# Side-chain swaps in a nanobody against a MoaD/ThiS family protein

The target is a MoaD/ThiS family protein from Clostridia bacterium.

Target sequence: MACFYYSLKTYSAEGSFNIEGKLVLPVQDITLEDFLKEISKKLGEDLNLVSADHGDHLILVNKMRVDWEREKKMLLFDGDQLVWIAPPFGG

Starting nanobody, numbered sequentially along the chain: QVQLVESGGGLVQAGGSLRLSCAASGFTFSIYAAHWYRQAPGKEREWVAAINMDSGSAHYADSVKGRFTISRDNAKNTVYLQMNSLKPEDTAVYYCNVVVKIAPHINDNYWGQGTQVTVSS

Computed backbone of the complex, before any changes:
Amino acid sequence: MACFYYSLKTYSAEGSFNIEGKLVLPVQDITLEDFLKEISKKLGEDLNLVSADHGDHLILVNKMRVDWEREKKMLLFDGDQLVWIAPPFGG
Amino acid sequence: QVQLVESGGGLVQAGGSLRLSCAASGFTFSIYAAHWYRQAPGKEREWVAAINMDSGSAHYADSVKGRFTISRDNAKNTVYLQMNSLKPEDTAVYYCNVVVKIAPHINDNYWGQGTQVTVSS
């Protein structure tokens, strides 16, 4: 069993929202795209499709920026953290 | 002192091969995973390959799959990147990143200084 951590930050006209959590999975490692699919199942929202559509989202793995289109197959390991930040709205 | 030392870079003709090494020393925690990254001039750093040090399971970016092989020697705390069929677009500084488990389900990451790979046509 491995633990993978996430922080999702999104914005609306009413302010910013942060959802933090973890997934405990029966794997030793997971690709970034599969991790987003697992988070998407938990939240009921397809983060992979949103990330693939525009590339406006900021994705960090262990505080390092990731280029989703080129690096979605990178591996995450036990204890790794994903930060996913939607682009701000309004203005 | 915790150290990661990359070596094996250099100048090579297109179609040639190089083997990079990343030797880890001074760690009190076990290394359980490693990555190779690269950064070409004027480009953002990109992920190349990763290995789970326990299972030996390896994964690759599409741009290098079939040409590069990541491997490890756990007795030496060393990670390797065998680079075959090198192309000019593989020219970059290659960085080793190792993942250490510092507590149950908590890790930390360490970076090497990088080694230059130059592929001439």

All structures and binding outcomes here are computed predictions, not measurements.

## 1. Ala33Gly and His59Ala

Swapping Ala33Gly in the nanobody's CDR1 and His59Ala in CDR2 is expected to help, making this design the current lead. Gly33 only grazes target Phe77, which Ala33 packed against, while Ala59 retains the histidine's contact with target Leu75. Binder Val99 now meets Phe77, and Ala50 leaves it. Removing a methyl group may let the ring settle differently, but neither swap is tested alone.

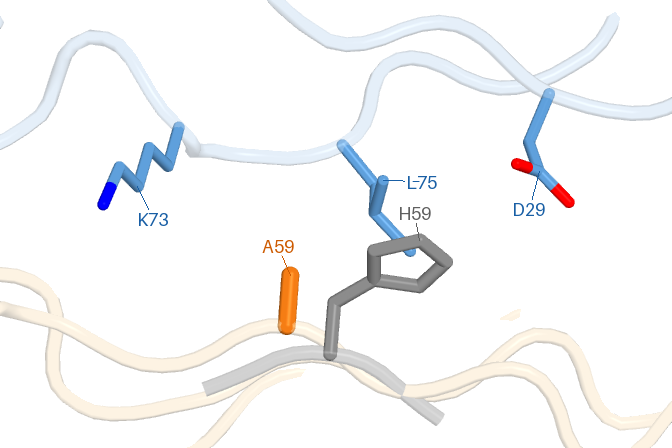
His59Ala near target Asp29, Lys73 and Leu75, with the old side chain gray, the new one orange and target residues blue. The close-ups each come from a single predicted structure, whose polar contacts are dashed; a bond that most other predictions lack is treated as absent in the text.

## 2. Ala50Trp

Ala50Trp, in CDR2, is expected to hurt badly. In the current lead, the alanine's methyl group rests against target Leu75; with tryptophan, no reliable binding pose emerges. Although both side chains are nonpolar, the indole ring is probably too large for this space.

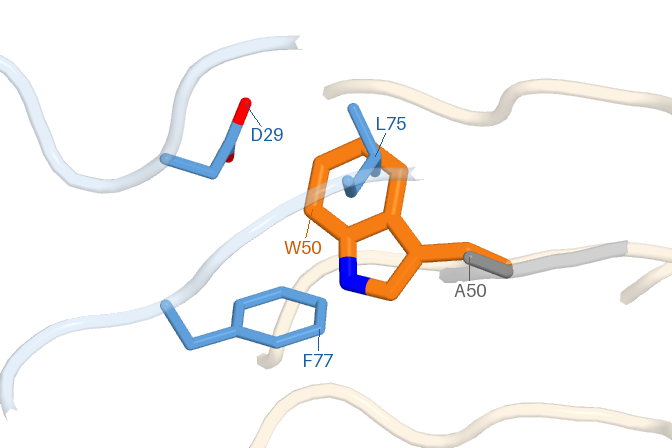
Ala50Trp, overlaid on the lead's pose, with target Asp29, Leu75 and Phe77.

## 3. Gly33Val and Ala34Arg

A large loss is expected from the CDR1 pair Gly33Val and Ala34Arg. Both original residues lie at the edge of target Phe77, and the new complex cannot be placed with confidence. Valine may crowd the ring, or the long, charged arginine may disturb the nanobody's own packing.

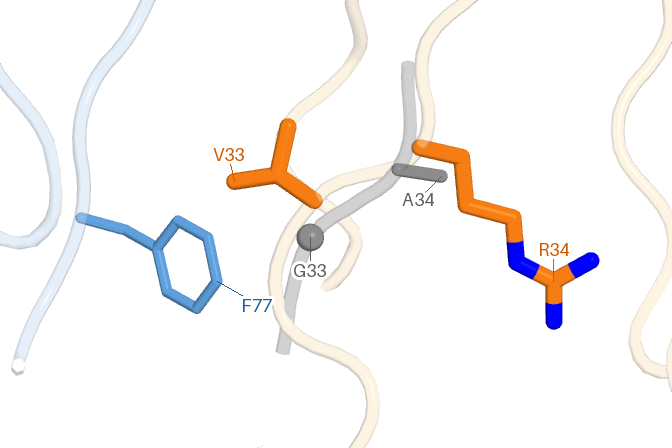
Gly33Val and Ala34Arg beside target Phe77.

## 4. Lys101Arg

The CDR3 swap Lys101Arg is expected to help and is carried forward. Lys101 forms a salt bridge with target Asp78 in the starting design but scarcely reaches it in the lead from design 1. Arginine restores the bridge. Since both residues are positive, the gain plausibly comes from arginine's longer reach and its flat guanidinium group, which pairs well with a carboxylate.

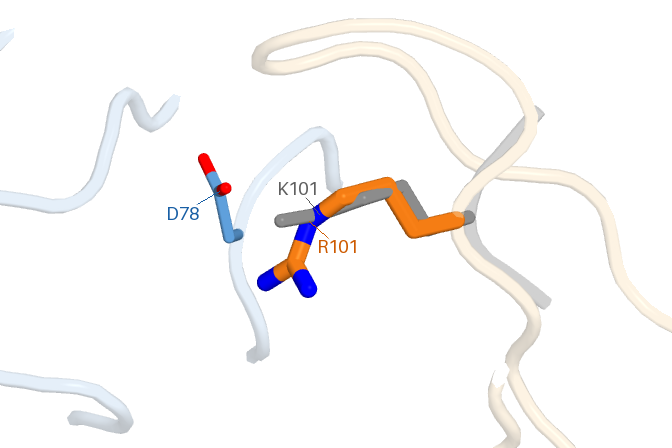
Lys101Arg with target Asp78.

## 5. Gly33Ala and Asn52Arg

Together, Gly33Ala in CDR1 and Asn52Arg in CDR2 are expected to hurt considerably. Asn52 packs against and hydrogen-bonds to target Asp29, whereas arginine bonds to the backbone of target Gln28 and leans on target Phe77. Binder Ala33 and Ala50 regain contact with that ring as Val99 loses it, and binder Tyr32 loses a hydrogen bond to the target Asp78 backbone. This design cannot separate the two swaps.

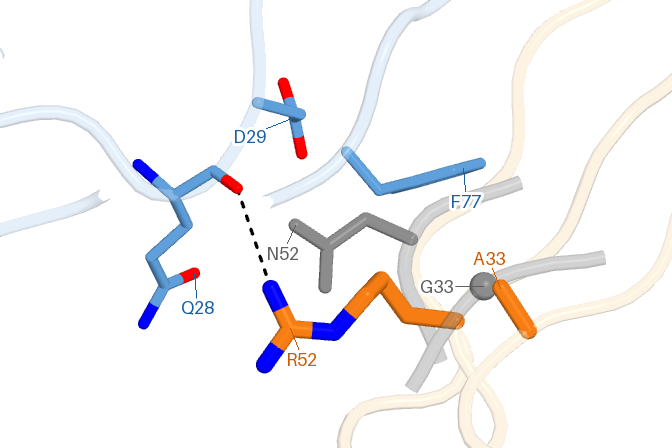
Asn52Arg and Gly33Ala with target Gln28, Asp29 and Phe77.

## 6. Ala34Pro and Asn109Phe

Ala34Pro in CDR1 with Asn109Phe in CDR3 is expected to hurt severely. The original residues only brush target Phe77 and Asn62, respectively, and the variant has no dependable pose. Proline could distort the local backbone, while phenylalanine puts a bulky, nonpolar ring beside a polar target residue.

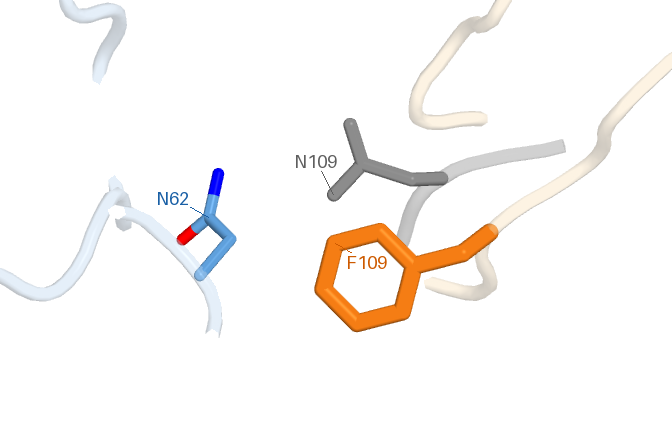
Asn109Phe, superimposed on the lead's pose, near target Asn62.

## 7. Asn52Arg

On its own, Asn52Arg is expected to hurt greatly, so the loss in design 5 need not involve Gly33Ala. Arginine replaces the asparagine's hydrogen bond to target Asp29 with a salt bridge and packs against target Gln28 and Phe77. These contacts look favorable and do not explain the result. Both Arg52 designs bring the long side chain against Phe77, which suggests that a compact residue fits better here.

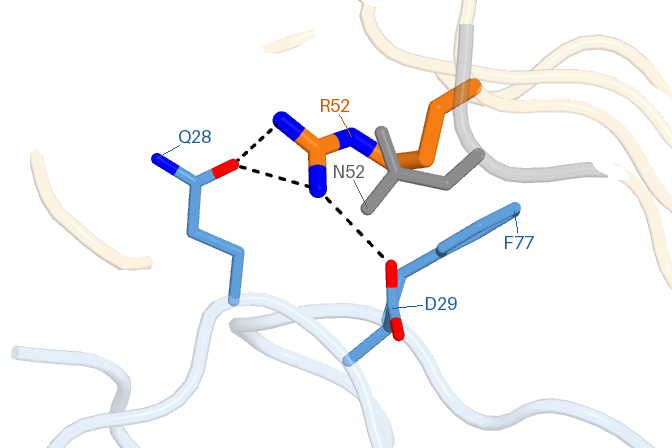
Asn52Arg among target Gln28, Asp29 and Phe77.

## 8. Ile51Asn, Arg101Val and Asn109Ile

Combining Ile51Asn in CDR2 with Arg101Val and Asn109Ile in CDR3 is expected to do major harm. No convincing pose remains. Valine cannot form the arginine's salt bridge with target Asp78, a likely cost given design 4. The other swaps reverse the polarity of residues that lightly touch target Phe77 and Asn62, and may also contribute.

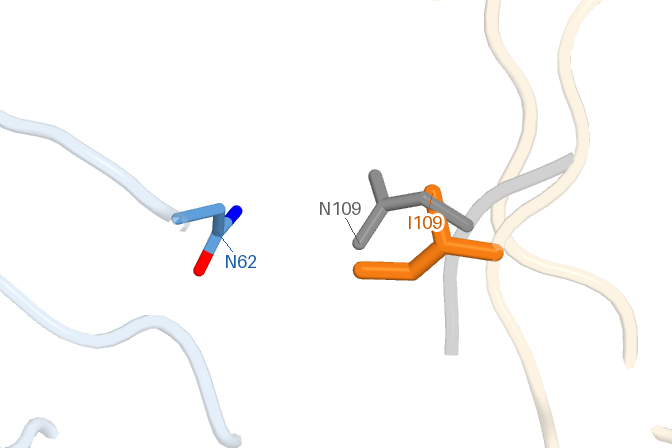
Asn109Ile, laid over the lead's pose, beside target Asn62.

## 9. Ile51Thr, Asp54Ser and Ser57Ile

Three CDR2 swaps, Ile51Thr, Asp54Ser and Ser57Ile, are expected to hurt. These positions remain marginal to target Phe77, Gln28 and Leu75, respectively, with Ile57 also skimming target Asp29. Elsewhere, binder Tyr32 loses its Phe77 packing and its bond to the target Asp78 backbone, while binder Asp62 gains a salt bridge to target Lys73. The effect may be indirect, as the local contacts change little.

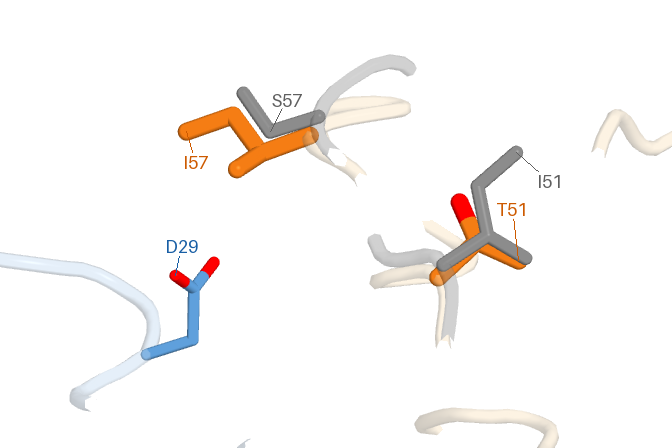
Ser57Ile and Ile51Thr with target Asp29.

## 10. Asn107Arg

The single CDR3 swap Asn107Arg is expected to hurt sharply. Asn107 fits along a target loop, hydrogen-bonding to the Asp78 backbone and to Asp80 while packing on Gly79. Arginine might seem suited to these acidic neighbors, yet its pose is unresolved. The site appears to need the short amide's geometry more than a positive charge.

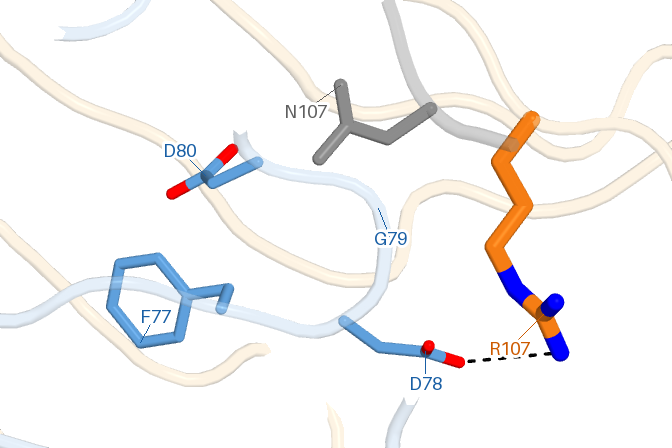
Asn107Arg at target Phe77, Asp78, Gly79 and Asp80.

## 11. Val99Ile, His105Leu and Asn109Leu

Val99Ile, His105Leu and Asn109Leu, all in CDR3, are expected to hurt substantially. In the current lead, Val99 packs on target Phe77 and Asn109 grazes target Asn62. His105 touches target Cys3, hydrogen-bonds to target Asp78 and makes a backbone bond to target Tyr5. Leucine cannot supply side-chain hydrogen bonds, and isoleucine may crowd Phe77, but without a trustworthy pose the cause stays open.

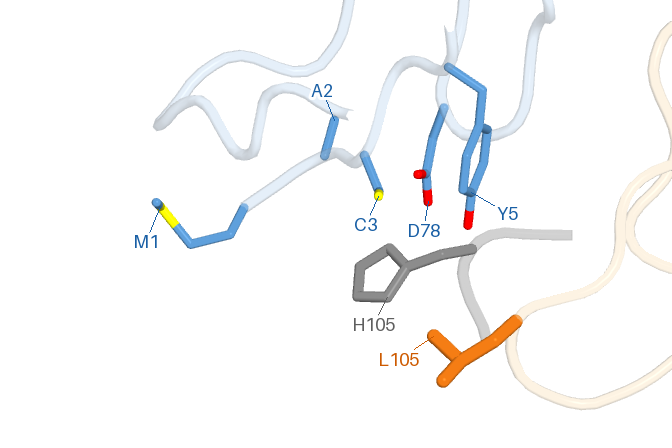
His105Leu, overlaid on the lead's pose, with target Cys3, Tyr5 and Asp78.

## 12. Tyr32Ser

Tyr32Ser in CDR1 is expected to make little difference, so the current lead stands. Serine keeps contact with target Phe77 but gives up the tyrosine's packing and hydrogen bond at target Asp78. Elsewhere, binder Arg45 and Asn52 gain bonds to the target backbone at Arg65 and Gln28, while some other contacts lapse. An aromatic ring seems dispensable at position 32.

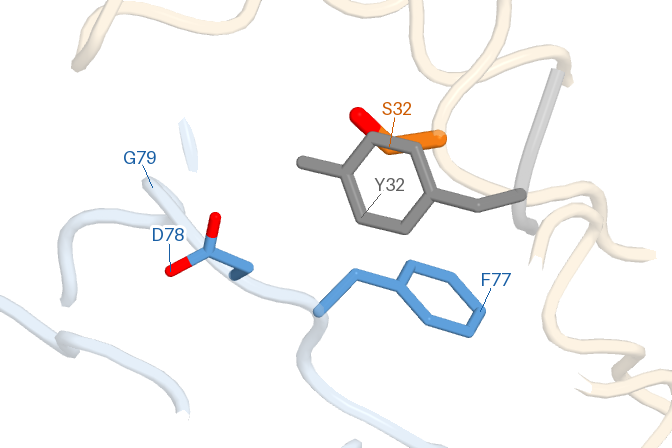
Tyr32Ser with target Phe77, Asp78 and Gly79.

## 13. Ala34Ile, Asn52Ser and Ala59Leu

A steep decline is expected when Ala34Ile in CDR1 joins Asn52Ser and Ala59Leu in CDR2. The binding pose becomes uncertain. Serine may be too short to reproduce the asparagine's bond to target Asp29, and the other swaps add branched bulk near target Phe77 and Leu75. Any of the three could be responsible.

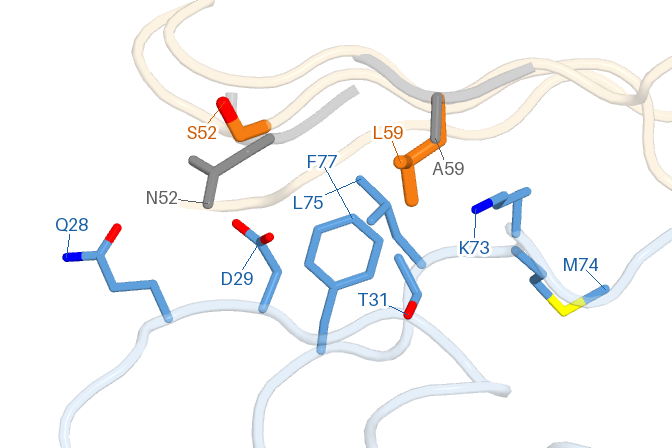
Ala59Leu and Asn52Ser, placed on the lead's pose, near target Gln28, Asp29, Leu75 and Phe77.

## 14. Ala50Val, His105Phe and Asn107Tyr

Ala50Val in CDR2, with His105Phe and Asn107Tyr in CDR3, is expected to hurt heavily. No credible complex results. Valine enlarges the residue against target Leu75, phenylalanine lacks the ring nitrogens that let histidine bond to target Asp78, and tyrosine replaces the compact amide at target Asp78 to Asp80. Each is a plausible cost.

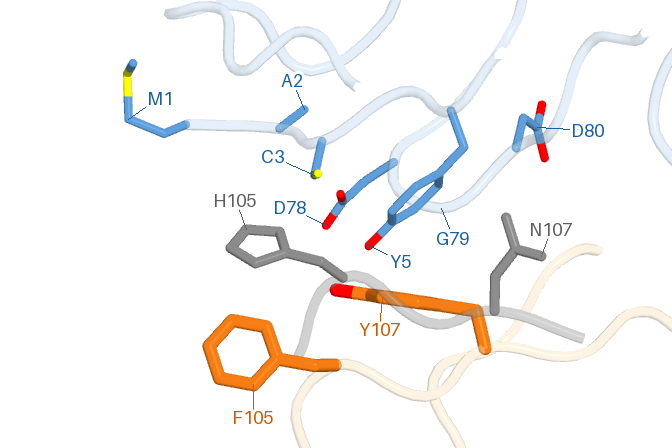
His105Phe and Asn107Tyr, set onto the lead's pose, with target Cys3, Tyr5, Asp78, Gly79 and Asp80.

## 15. Gly33Tyr, Ala59Glu and Asn107Asp

With one swap in each CDR, Gly33Tyr, Ala59Glu and Asn107Asp are expected to hurt markedly, leaving no reliable pose. Tyrosine adds a large ring beside target Phe77, and glutamate puts a charge against nonpolar target Leu75. Aspartate keeps the asparagine's size but loses its hydrogen-bond donor and may be repelled by target Asp78 and Asp80.

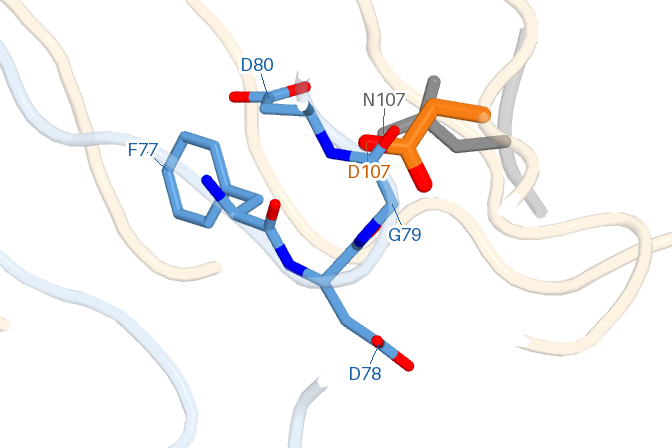
Asn107Asp, superimposed on the lead's pose, at target Phe77, Asp78, Gly79 and Asp80.

## 16. Ser57Ile and Ala59Ile

The CDR2 pair Ser57Ile and Ala59Ile is expected to hurt badly. Ser57 skims target Leu75 and Ala59 packs against it, but with two isoleucines the placement is unclear. Design 9 holds a pose with Ile57, hinting that Ile59 or the combination is the problem. Size alone is an unlikely reason, since histidine fits at 59 in the starting design; branching may matter.

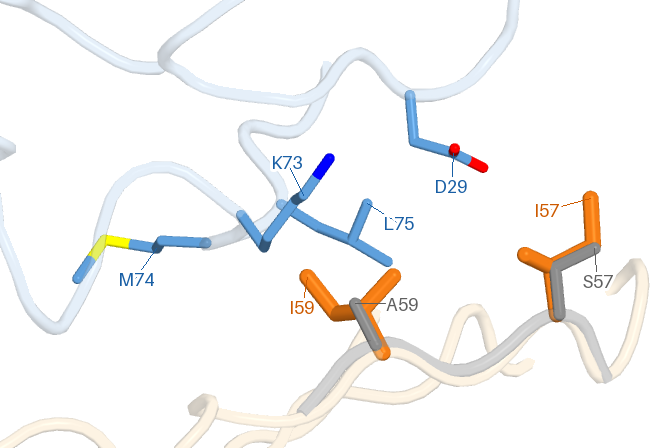
Ala59Ile and Ser57Ile, overlaid on the lead's pose, with target Asp29, Lys73, Met74 and Leu75.

## 17. His35Ile, Asp54Gln and Asn107His

His35Ile in CDR1, Asp54Gln in CDR2 and Asn107His in CDR3 are together expected to hurt severely. The complex has no well-defined pose. Isoleucine removes a flat ring from target Phe77, while position 54 has only a faint contact with target Gln28 to lose. His107 can form hydrogen bonds but may miss the asparagine's partners, target Asp78 and Asp80.

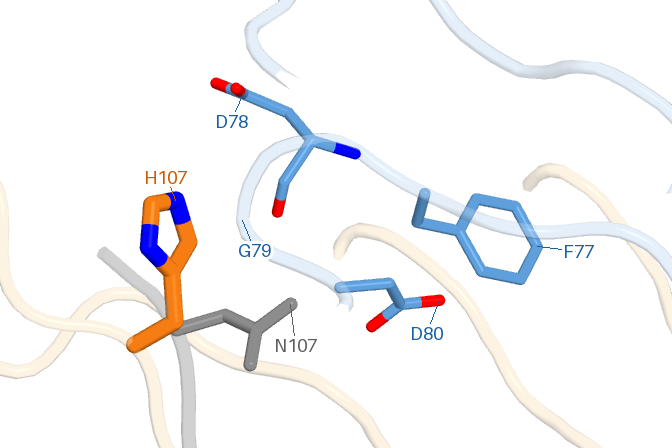
Asn107His, laid over the lead's pose, beside target Phe77, Asp78, Gly79 and Asp80.

## 18. Tyr32Met, Ala59His and Asp108Ser

Tyr32Met in CDR1, Ala59His in CDR2 and Asp108Ser in CDR3 are expected to help, and this design becomes the current lead. Flexible, nonpolar Met32 packs on target Phe77 and drops the tyrosine's contacts with target Asp78. The restored His59 rests on target Leu75, as alanine did. Ser108 brushes target Asn62, where aspartate had no steady contact, and removes a negative charge near an acidic target loop. Binder His35 gains packing and a hydrogen bond to the backbone at Leu75, which may contribute, though no single swap can be credited.

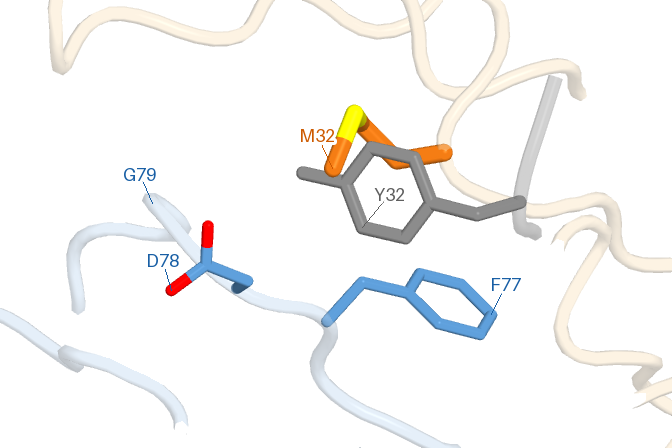
Tyr32Met with target Phe77, Asp78 and Gly79.

## Final design

Design 18 is the best overall, with a confidently modelled interface and far better predicted binding than the start. It carries Tyr32Met, Ala33Gly, Lys101Arg and Asp108Ser, with position 59 back at histidine.

Final sequence: QVQLVESGGGLVQAGGSLRLSCAASGFTFSIMGAHWYRQAPGKEREWVAAINMDSGSAHYADSVKGRFTISRDNAKNTVYLQMNSLKPEDTAVYYCNVVVRIAPHINSNYWGQGTQVTVSS

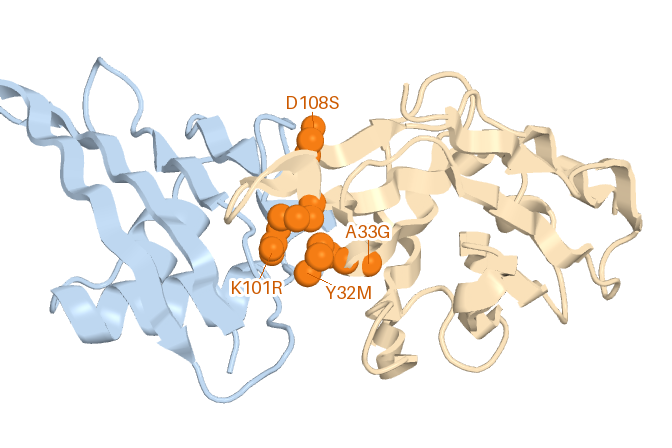
The final complex, with the target pale blue, the nanobody pale orange and side chains that differ from the start as orange spheres.

## What the predictions favor

At target Leu75 and Phe77, the predictions favor close packing by binder Met32, His35, Ala50, His59 and Val99, with small residues at 33 and 34. Position 32 also tolerates serine, and 59 accommodates alanine.

The acidic target residues call for well-placed polar groups: Arg101 for a salt bridge to Asp78, Asn107 for hydrogen bonds along Asp78 to Asp80, and Asn52 for Asp29 and the Gln28 backbone. Binder His105 and Asn109 bond to target Tyr5 and Asn62, although their replacements are tested only in combination.

The framework, never varied here, completes the interface. Binder Glu44 and Arg45 form salt bridges with target Arg70 and Glu71, while Trp47 and Trp111 cover target Met74 and Met64, respectively.

The clearest swaps to avoid are tryptophan at 50 and arginine at 52 or 107, each expected to hurt greatly by itself. Combined swaps also argue, less directly, against bulk at 33 or 34, branched residues at 59 and nonpolar replacements at 101, 105 or 109. A complementary charge appears useful only where its side chain also fits.